Interviewer: This site mixes acidic side chains with exposed hydrophobic ones, so a binder has to cover a greasy surface while accommodating the charges around it. The target is a death-on-curing family toxin from a type II toxin-antitoxin system of Actinomycetes, and the binder is an 85-residue minibinder.

The target sequence is: MTFRYLDLADLLIIAEAVLEMPAEKLAYSCRLALAESAAHAPAASYDGVDFYPDLPTKAAVLCIHLAKNHPFPDGNKRVAFLSMIELMERSGYRWTPPPGDEDGEISAQIILDVAAGPVTDHVIAGLAHWIRERVGIRG

The starting binder is: MAELSPEDRLRVRALLELFVKYYGRYARRYGRFDGVDSELQDLLRAVFEIVRDSLSPEAREEVRELLERGDFEALFDIFMRFLRR

Predicted complex (target, then binder):
């Protein structure tokens, strides 16, 4: 199975929407190496074996690394959240917000709280489960 | 000839990836291109500004001419070849 990972341009386009700044200007004002590191984290492997084999786990990893790496001048939690959703939706899933969170503020705060702590397998698995409960296969 | 920093190489790659995504959106929305898109031109100008001192005088002139003509595919190919060096 080929995963439809986000690249740097995808992250810049998402950040453009969050910050209301042109993506080409954000290419100069953000920490591109940190954004690239976050974008590549879901594909991490050793001897051809993925560290993160399933899509919700990959989306959780992307989200956590964006939130912790803080590559953009502002809005990193929202970029992390929207990037997570975009990875799931481009891969054929539909995101359903938690009840009362249609604007995404509750979800963004959850991601901020997760990013404040250490990145462990338990934290990744918990976020992956949270994602899995909120996506369905698009018909 | 100046070499690009690792950060500038990433910036060039990011701008060229943006060009590909915007170029694809434009084609789907309008069916075909019949004029110069200023946003696409701005992206390729930004790449040129980063790589200018790393190009030969002959390559710089070729890029300037292609920018004026709006030959975005030729420009993209030149910049991709440069990035792969």
């Amino acid at each position: 199975m080929t995963f439809r990972y986000l690249d740097l341009a995808d992250l810049l386009i998402i950040a453009e929407a969050v910050l209301e700044m042109p993506a080409e200007k954000l290419a100069y004002s953000c920490r591109l190496a940190l954004a690239e590191s976050a974008a590549h984290a879901p594909a991490a492997s050793y001897d051809g074996v993925d560290f993160y084999p399933d899509l919700p786990t990959k989306a959780a990893v992307l989200c956590i690394h964006l939130a912790k790496n803080h590559p953009f001048p502002d809005g990193n939690k929202r970029v992390a959240f929207l990037s997570m959703i975009e990875l799931m939706e481009r891969s054929g899933y539909r995101w359903t917000p938690p009840p009362g969170d249609e604007d995404g503020e509750i979800s963004a705060q959850i991601i901020l709280d997760v990013a404040a702590g250490p990145v462990t397998d338990h934290v990744i698995a918990g976020l992956a489960h949270w994602i899995r409960e909120r996506v369905g296969i698009r018909g | 000839m100046a070499e690009l920093s690792p950060e500038d190489r990433l910036r060039v790659r990011a701008l060229l990836e943006l060009f590909v995504k915007y170029y694809g959106r434009y084609a789907r929305r309008y069916g075909r291109f019949d004029g110069v898109d200023s946003e696409l031109q701005d992206l390729l100008r930004a790449v040129f500004e980063i790589v200018r001192d790393s190009l030969s005088p002959e390559a710089r002139e070729e890029v300037r001419e292609l920018l004026e003509r709006g030959d975005f595919e030729a420009l993209f190919d030149i910049f991709m070849r440069f990035l792969r060096r």

Designer: Every structure and binding outcome here is computed rather than measured. Each candidate alters the parent, meaning the best binder so far.

Interviewer: Is binding lost with lysine 21 to glutamate?

Designer: Yes, predicted binding declines. Lys21, on the binder's first helix, forms salt bridges with the target's Asp7 and Asp10 and lies against Ala9, Asp10 and Ile13. Glutamate keeps only the Ile13 contact, and its negative charge probably suits those aspartates poorly. The parent stays.

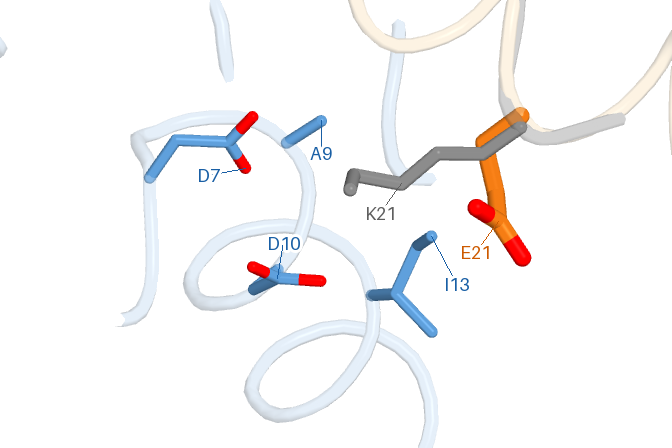
Lysine 21 to glutamate, with the old side chain gray, the new one orange, and target Asp7, Ala9, Asp10 and Ile13 blue. Dashes in these pictures mark polar contacts in a single prediction; the text counts only contacts that most of the models share.

Interviewer: Gain, loss or no change from arginine 11 to glycine with arginine 25 to phenylalanine?

Designer: A large predicted loss, with no reliable bound arrangement. In the parent, Arg11 hydrogen-bonds to the backbone of target Ala27 and rests on Ala27, Tyr28 and Leu32, while Arg25 only grazes target Ile13. Glycine removes that packing and may loosen the first helix, but either change could contribute. Neither is kept.

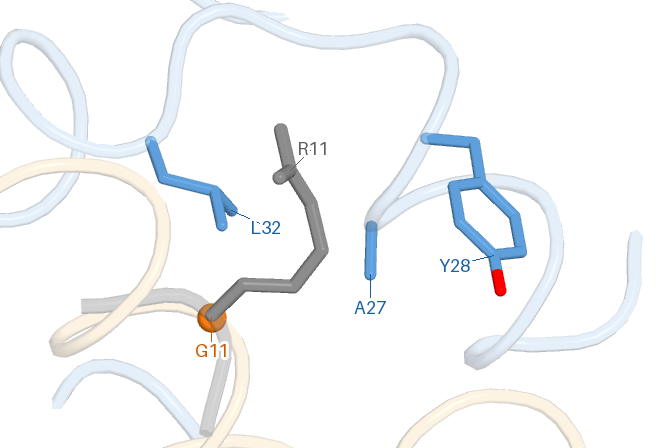
Arginine 11 to glycine, beside target Ala27, Tyr28 and Leu32.

Interviewer: Does arginine 13 to aspartate reduce the binder's hold?

Designer: Yes, the modelled hold is reduced. Arg13, on the first helix, pairs with target Glu36, whereas aspartate finds no lasting contact. Losing that charge pair is the likely cause, and arginine stays.

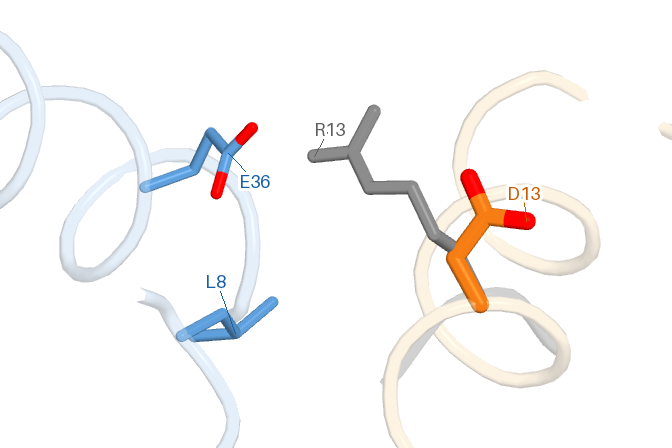
Arginine 13 to aspartate, with target Leu8 and Glu36.

Interviewer: Assess whether leucine 10 to aspartate with alanine 14 to tryptophan is likely to gain or lose affinity.

Designer: It is predicted to lose heavily, and the complex becomes uncertain. Binder Leu10 sits against target Leu32 and Ala33, and binder Ala14 against target Leu8. Burying a charge or crowding in a large ring could each do the damage. Both changes are dropped.

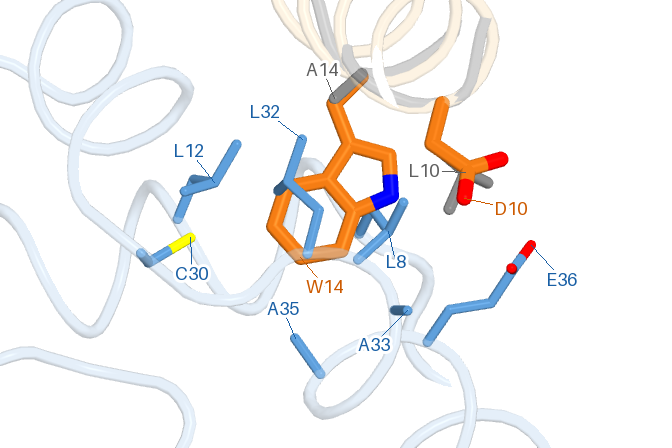
Leucine 10 to aspartate and alanine 14 to tryptophan, laid onto the parent's pose near target Leu8, Leu32, Ala33 and Glu36.

Interviewer: Does leucine 10 to phenylalanine render the binder less effective?

Designer: Yes, far less effective in the prediction, which finds no convincing placement. Being hydrophobic seems insufficient: a rigid ring may not fit where leucine meets target Leu32 and Ala33. Leucine stays.

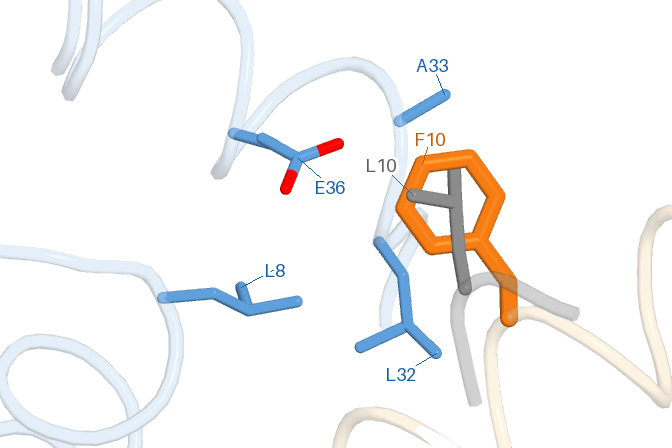
Leucine 10 to phenylalanine, among target Leu8, Leu32, Ala33 and Glu36.

Interviewer: Is binding lost with arginine 11 to tryptophan?

Designer: Yes, predicted binding falls sharply, leaving no dependable pose. Arginine's flexible stem lies along target Ala27, Tyr28 and Leu32, where tryptophan is plausibly too broad. The parent stands.

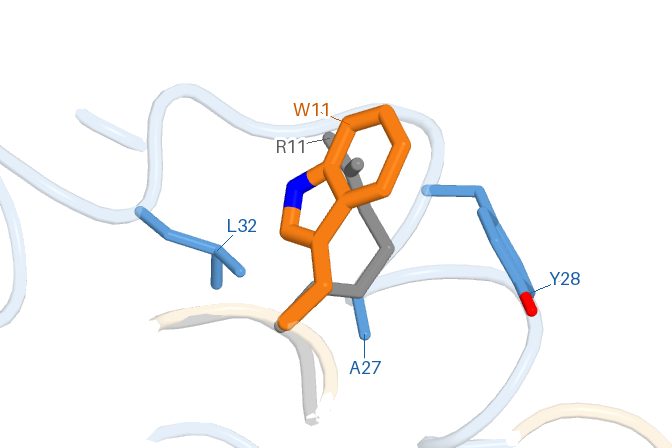
Arginine 11 to tryptophan, beside target Ala27, Tyr28 and Leu32.

Interviewer: Gain, loss or no change from leucine 15 to tyrosine?

Designer: A predicted loss. Leu15, on the first helix, touches target Glu24. Tyrosine keeps that contact, hydrogen-bonds to the Glu24 backbone and reaches Ala27. However, binder Arg11, Tyr22 and Ile50 lose their packing against target Ala27, Ile13 and Tyr28, respectively. The ring seems to unsettle the wider fit, so leucine remains.

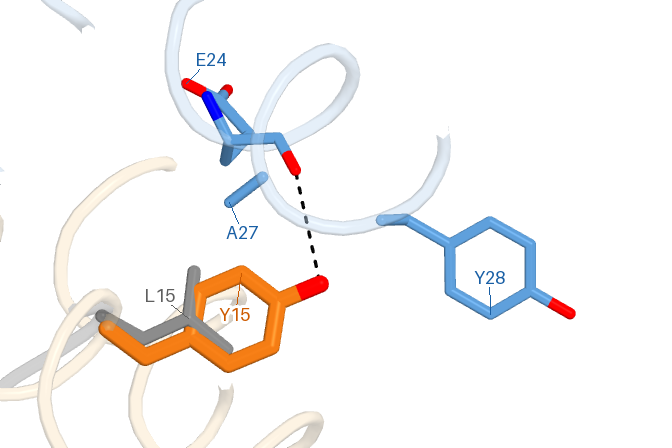
Leucine 15 to tyrosine, with target Glu24, Ala27 and Tyr28.

Interviewer: Does alanine 46 to isoleucine weaken the hold?

Designer: No, the computed hold is about the same. Ala46, on the second helix, just brushes target Tyr28, while isoleucine presses against both Tyr28 and Glu24. The added contact brings no clear benefit and is not carried forward.

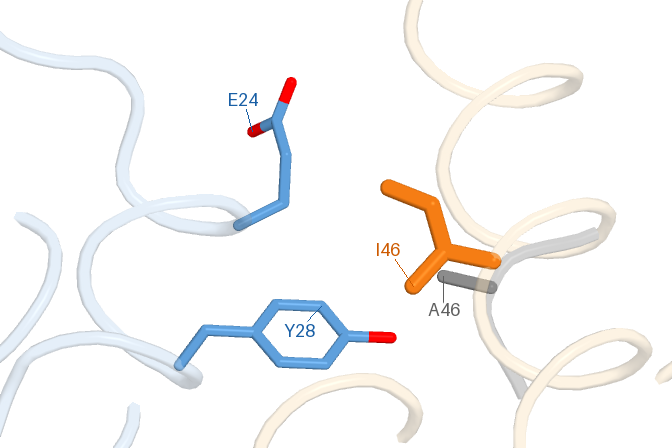
Alanine 46 to isoleucine, near target Glu24 and Tyr28.

Interviewer: Is lysine 21 to alanine likely to gain or lose affinity?

Designer: It is expected to lose affinity. Alanine gives up the salt bridges to target Asp7 and Asp10 and scarcely reaches Ile13. Since a neutral residue also does worse, lysine's charge and reach appear useful in themselves. It stays.

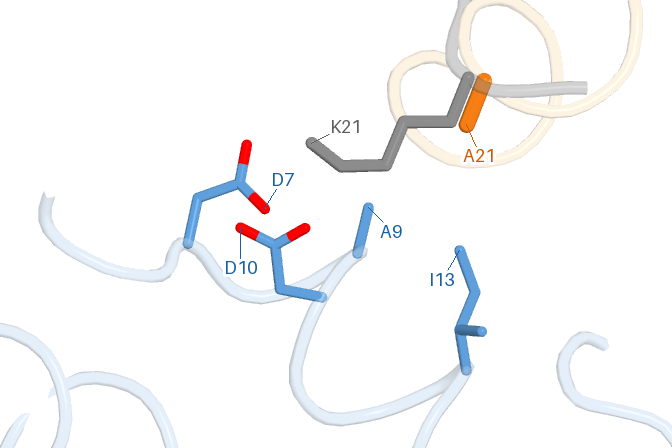
Lysine 21 to alanine, facing target Asp7, Ala9, Asp10 and Ile13.

Interviewer: Does glutamate 39 to lysine make the binder less effective?

Designer: No, it is predicted to be more effective. Glu39, on the second helix, holds a negative charge close to target Glu24. Lysine forms salt bridges with both Glu24 and Glu16, apparently turning repulsion into attraction. That seems to outweigh binder Glu17 losing contacts with target Asp7 and Ala9. This candidate becomes the parent.

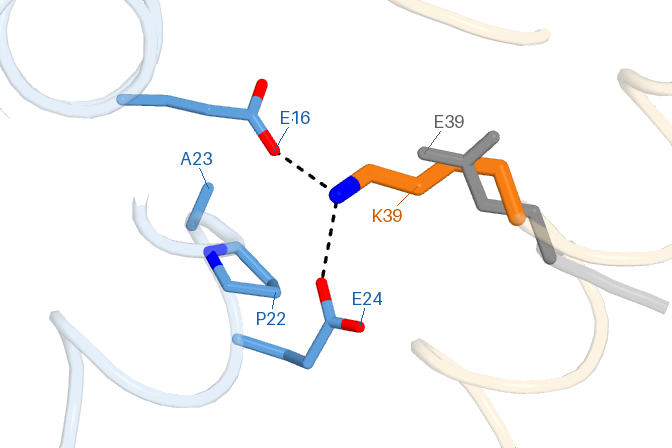
Glutamate 39 to lysine, with target Glu16, Pro22, Ala23 and Glu24.

Interviewer: Is binding lost with isoleucine 50 to alanine?

Designer: No, predicted binding improves. Ile50, on the second helix, leans on target Tyr28. With alanine, the binder's backbone hydrogen-bonds to that tyrosine instead, and binder Leu10 and Lys39 gain packing against target Glu36 and Glu24, respectively. A smaller side chain may let the surfaces settle closer. Ala50 joins Lys39 in the parent.

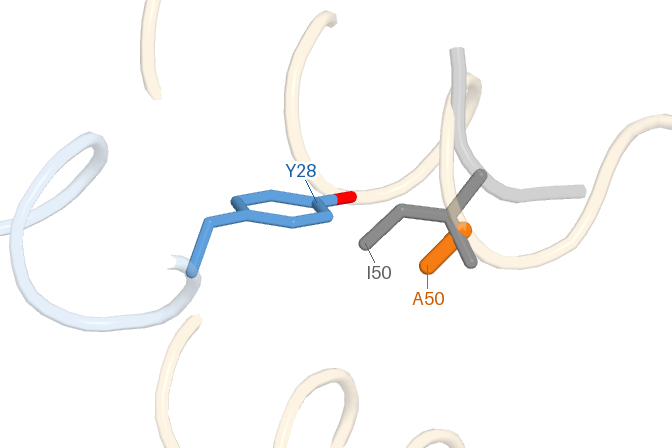
Isoleucine 50 to alanine, beside target Tyr28.

Interviewer: Gain, loss or no change from arginine 11 to leucine?

Designer: Essentially no predicted change. Leucine gives up the hydrogen bond to target Ala27 but still covers Ala27, Tyr28 and Leu32. Taken with the glycine and tryptophan candidates, this suggests that well-sized aliphatic packing matters more here than charge. The parent keeps arginine.

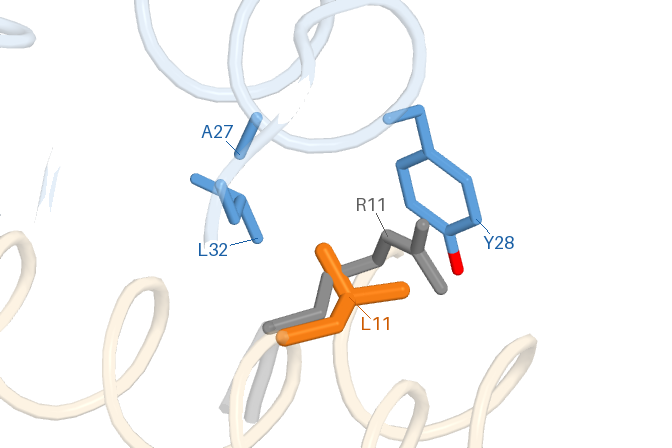
Arginine 11 to leucine, against target Ala27, Tyr28 and Leu32.

Interviewer: Does alanine 50 to leucine reduce the hold?

Designer: Yes, the modelled hold weakens. Side-chain packing on target Tyr28 replaces the backbone hydrogen bond, and binder Leu10 and Asp42 lose their packing against target Glu36 and Glu24, respectively. Like isoleucine, leucine probably acts as a spacer. Alanine stays.

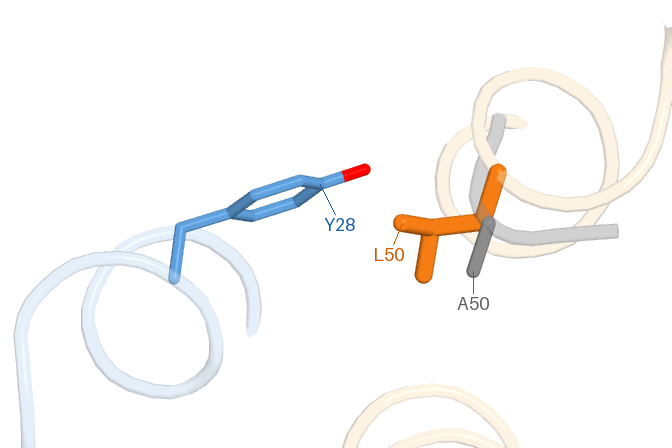
Alanine 50 to leucine, beside target Tyr28.

Interviewer: Assess the affinity with arginine 13 to glutamine and leucine 18 to arginine together.

Designer: It is expected to drop steeply, with no trustworthy complex. Glutamine cannot keep the salt bridge to target Glu36. Leu18, on the binder's first helix, nestles among target Ala9, Leu12, Ile13 and Ala23, an unlikely home for a charge. The effects cannot be separated, and neither change is kept.

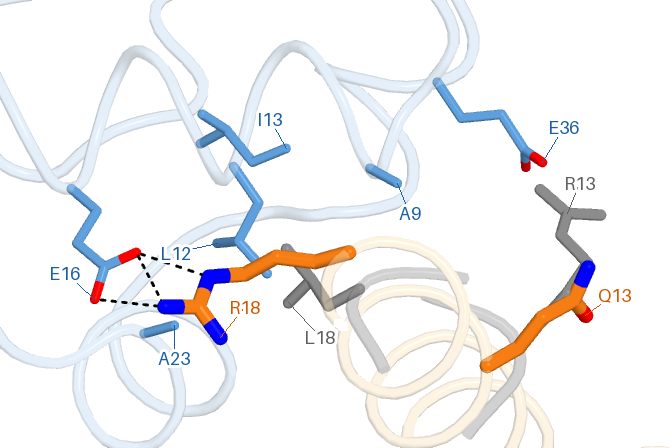
Arginine 13 to glutamine and leucine 18 to arginine, with target Ala9, Leu12, Ile13, Glu16, Ala23 and Glu36.

Interviewer: Does leucine 18 to valine with aspartate 42 to asparagine render the binder less effective?

Designer: No, more effective, by prediction. Valine no longer reaches target Ala23 but still meets Ala9, Leu12 and Ile13. On the second helix, asparagine keeps aspartate's contact with target Glu24 without the like charge. Relieved repulsion is a plausible explanation, though neither change is tested alone. Both enter the parent.

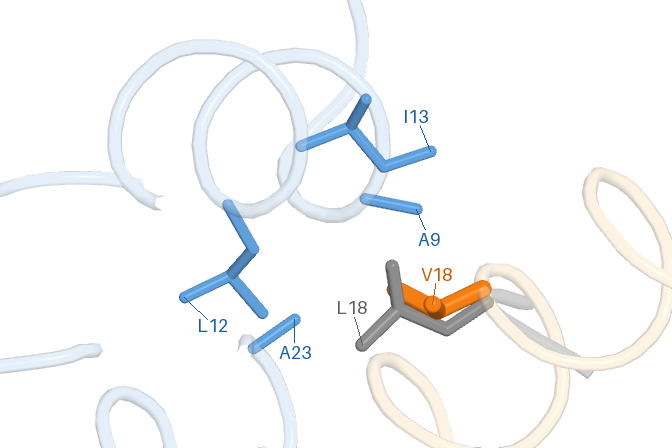
Leucine 18 to valine, among target Ala9, Leu12, Ile13 and Ala23.

Interviewer: Is binding lost with phenylalanine 76 to tyrosine?

Designer: No, predicted binding is preserved. This position on the fourth helix has no persistent target contact with either ring. Binder Leu10 picks up target Ala33 without evident benefit, and the parent stays.

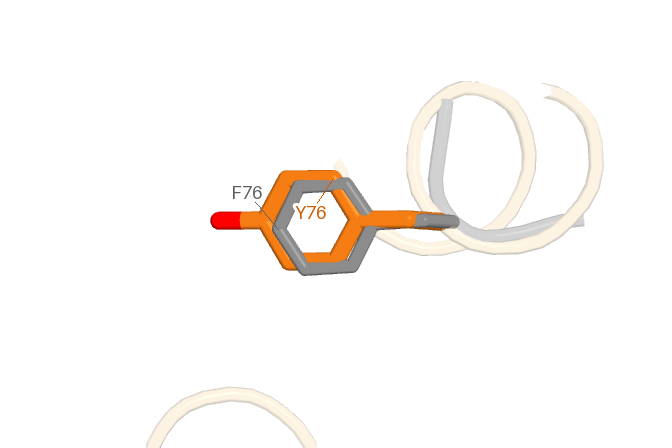
Phenylalanine 76 to tyrosine, with no target residue close enough to draw.

Interviewer: Which design comes out best overall?

Designer: The one carrying Val18, Lys39, Asn42 and Ala50. It is predicted to bind far better than the start, with a confidently modelled interface.

Its sequence is: MAELSPEDRLRVRALLEVFVKYYGRYARRYGRFDGVDSKLQNLLRAVFEAVRDSLSPEAREEVRELLERGDFEALFDIFMRFLRR

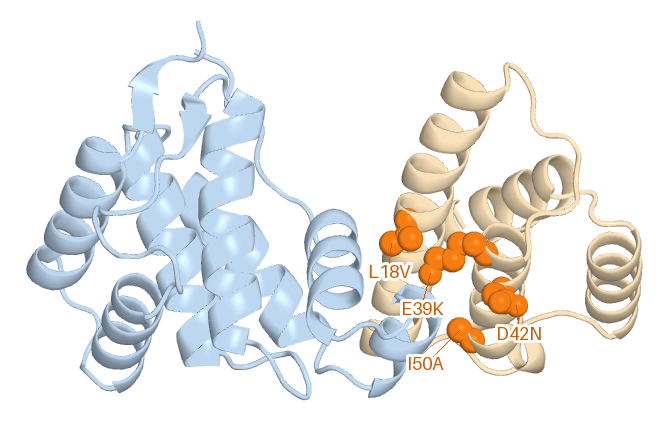
The final complex, with the target pale blue, the binder pale orange and the side chains that differ from the start as orange spheres.

Interviewer: What does this target want from a binder?

Designer: The predictions favor modest aliphatic surfaces along the first helix: leucine at 10 against target Leu8 and Leu32, arginine or leucine at 11 across Ala27, Tyr28 and Leu32, leucine at 15, and valine or leucine at 18. Keeping alanine at 14 is prudent.

They also favor positive charge facing the target's acids: binder Lys21 at Asp7 and Asp10, binder Lys39 at Glu16 and Glu24, and probably binder Arg13, although its starting salt bridge to Glu36 is not a feature of the final model. On the second helix, a neutral residue at 42 may help, and alanine at 50 lets the backbone meet target Tyr28.

They disfavor acids at binder positions 13, 21 and 39, aromatic rings at 10, 11 and 15, and extra bulk at 50.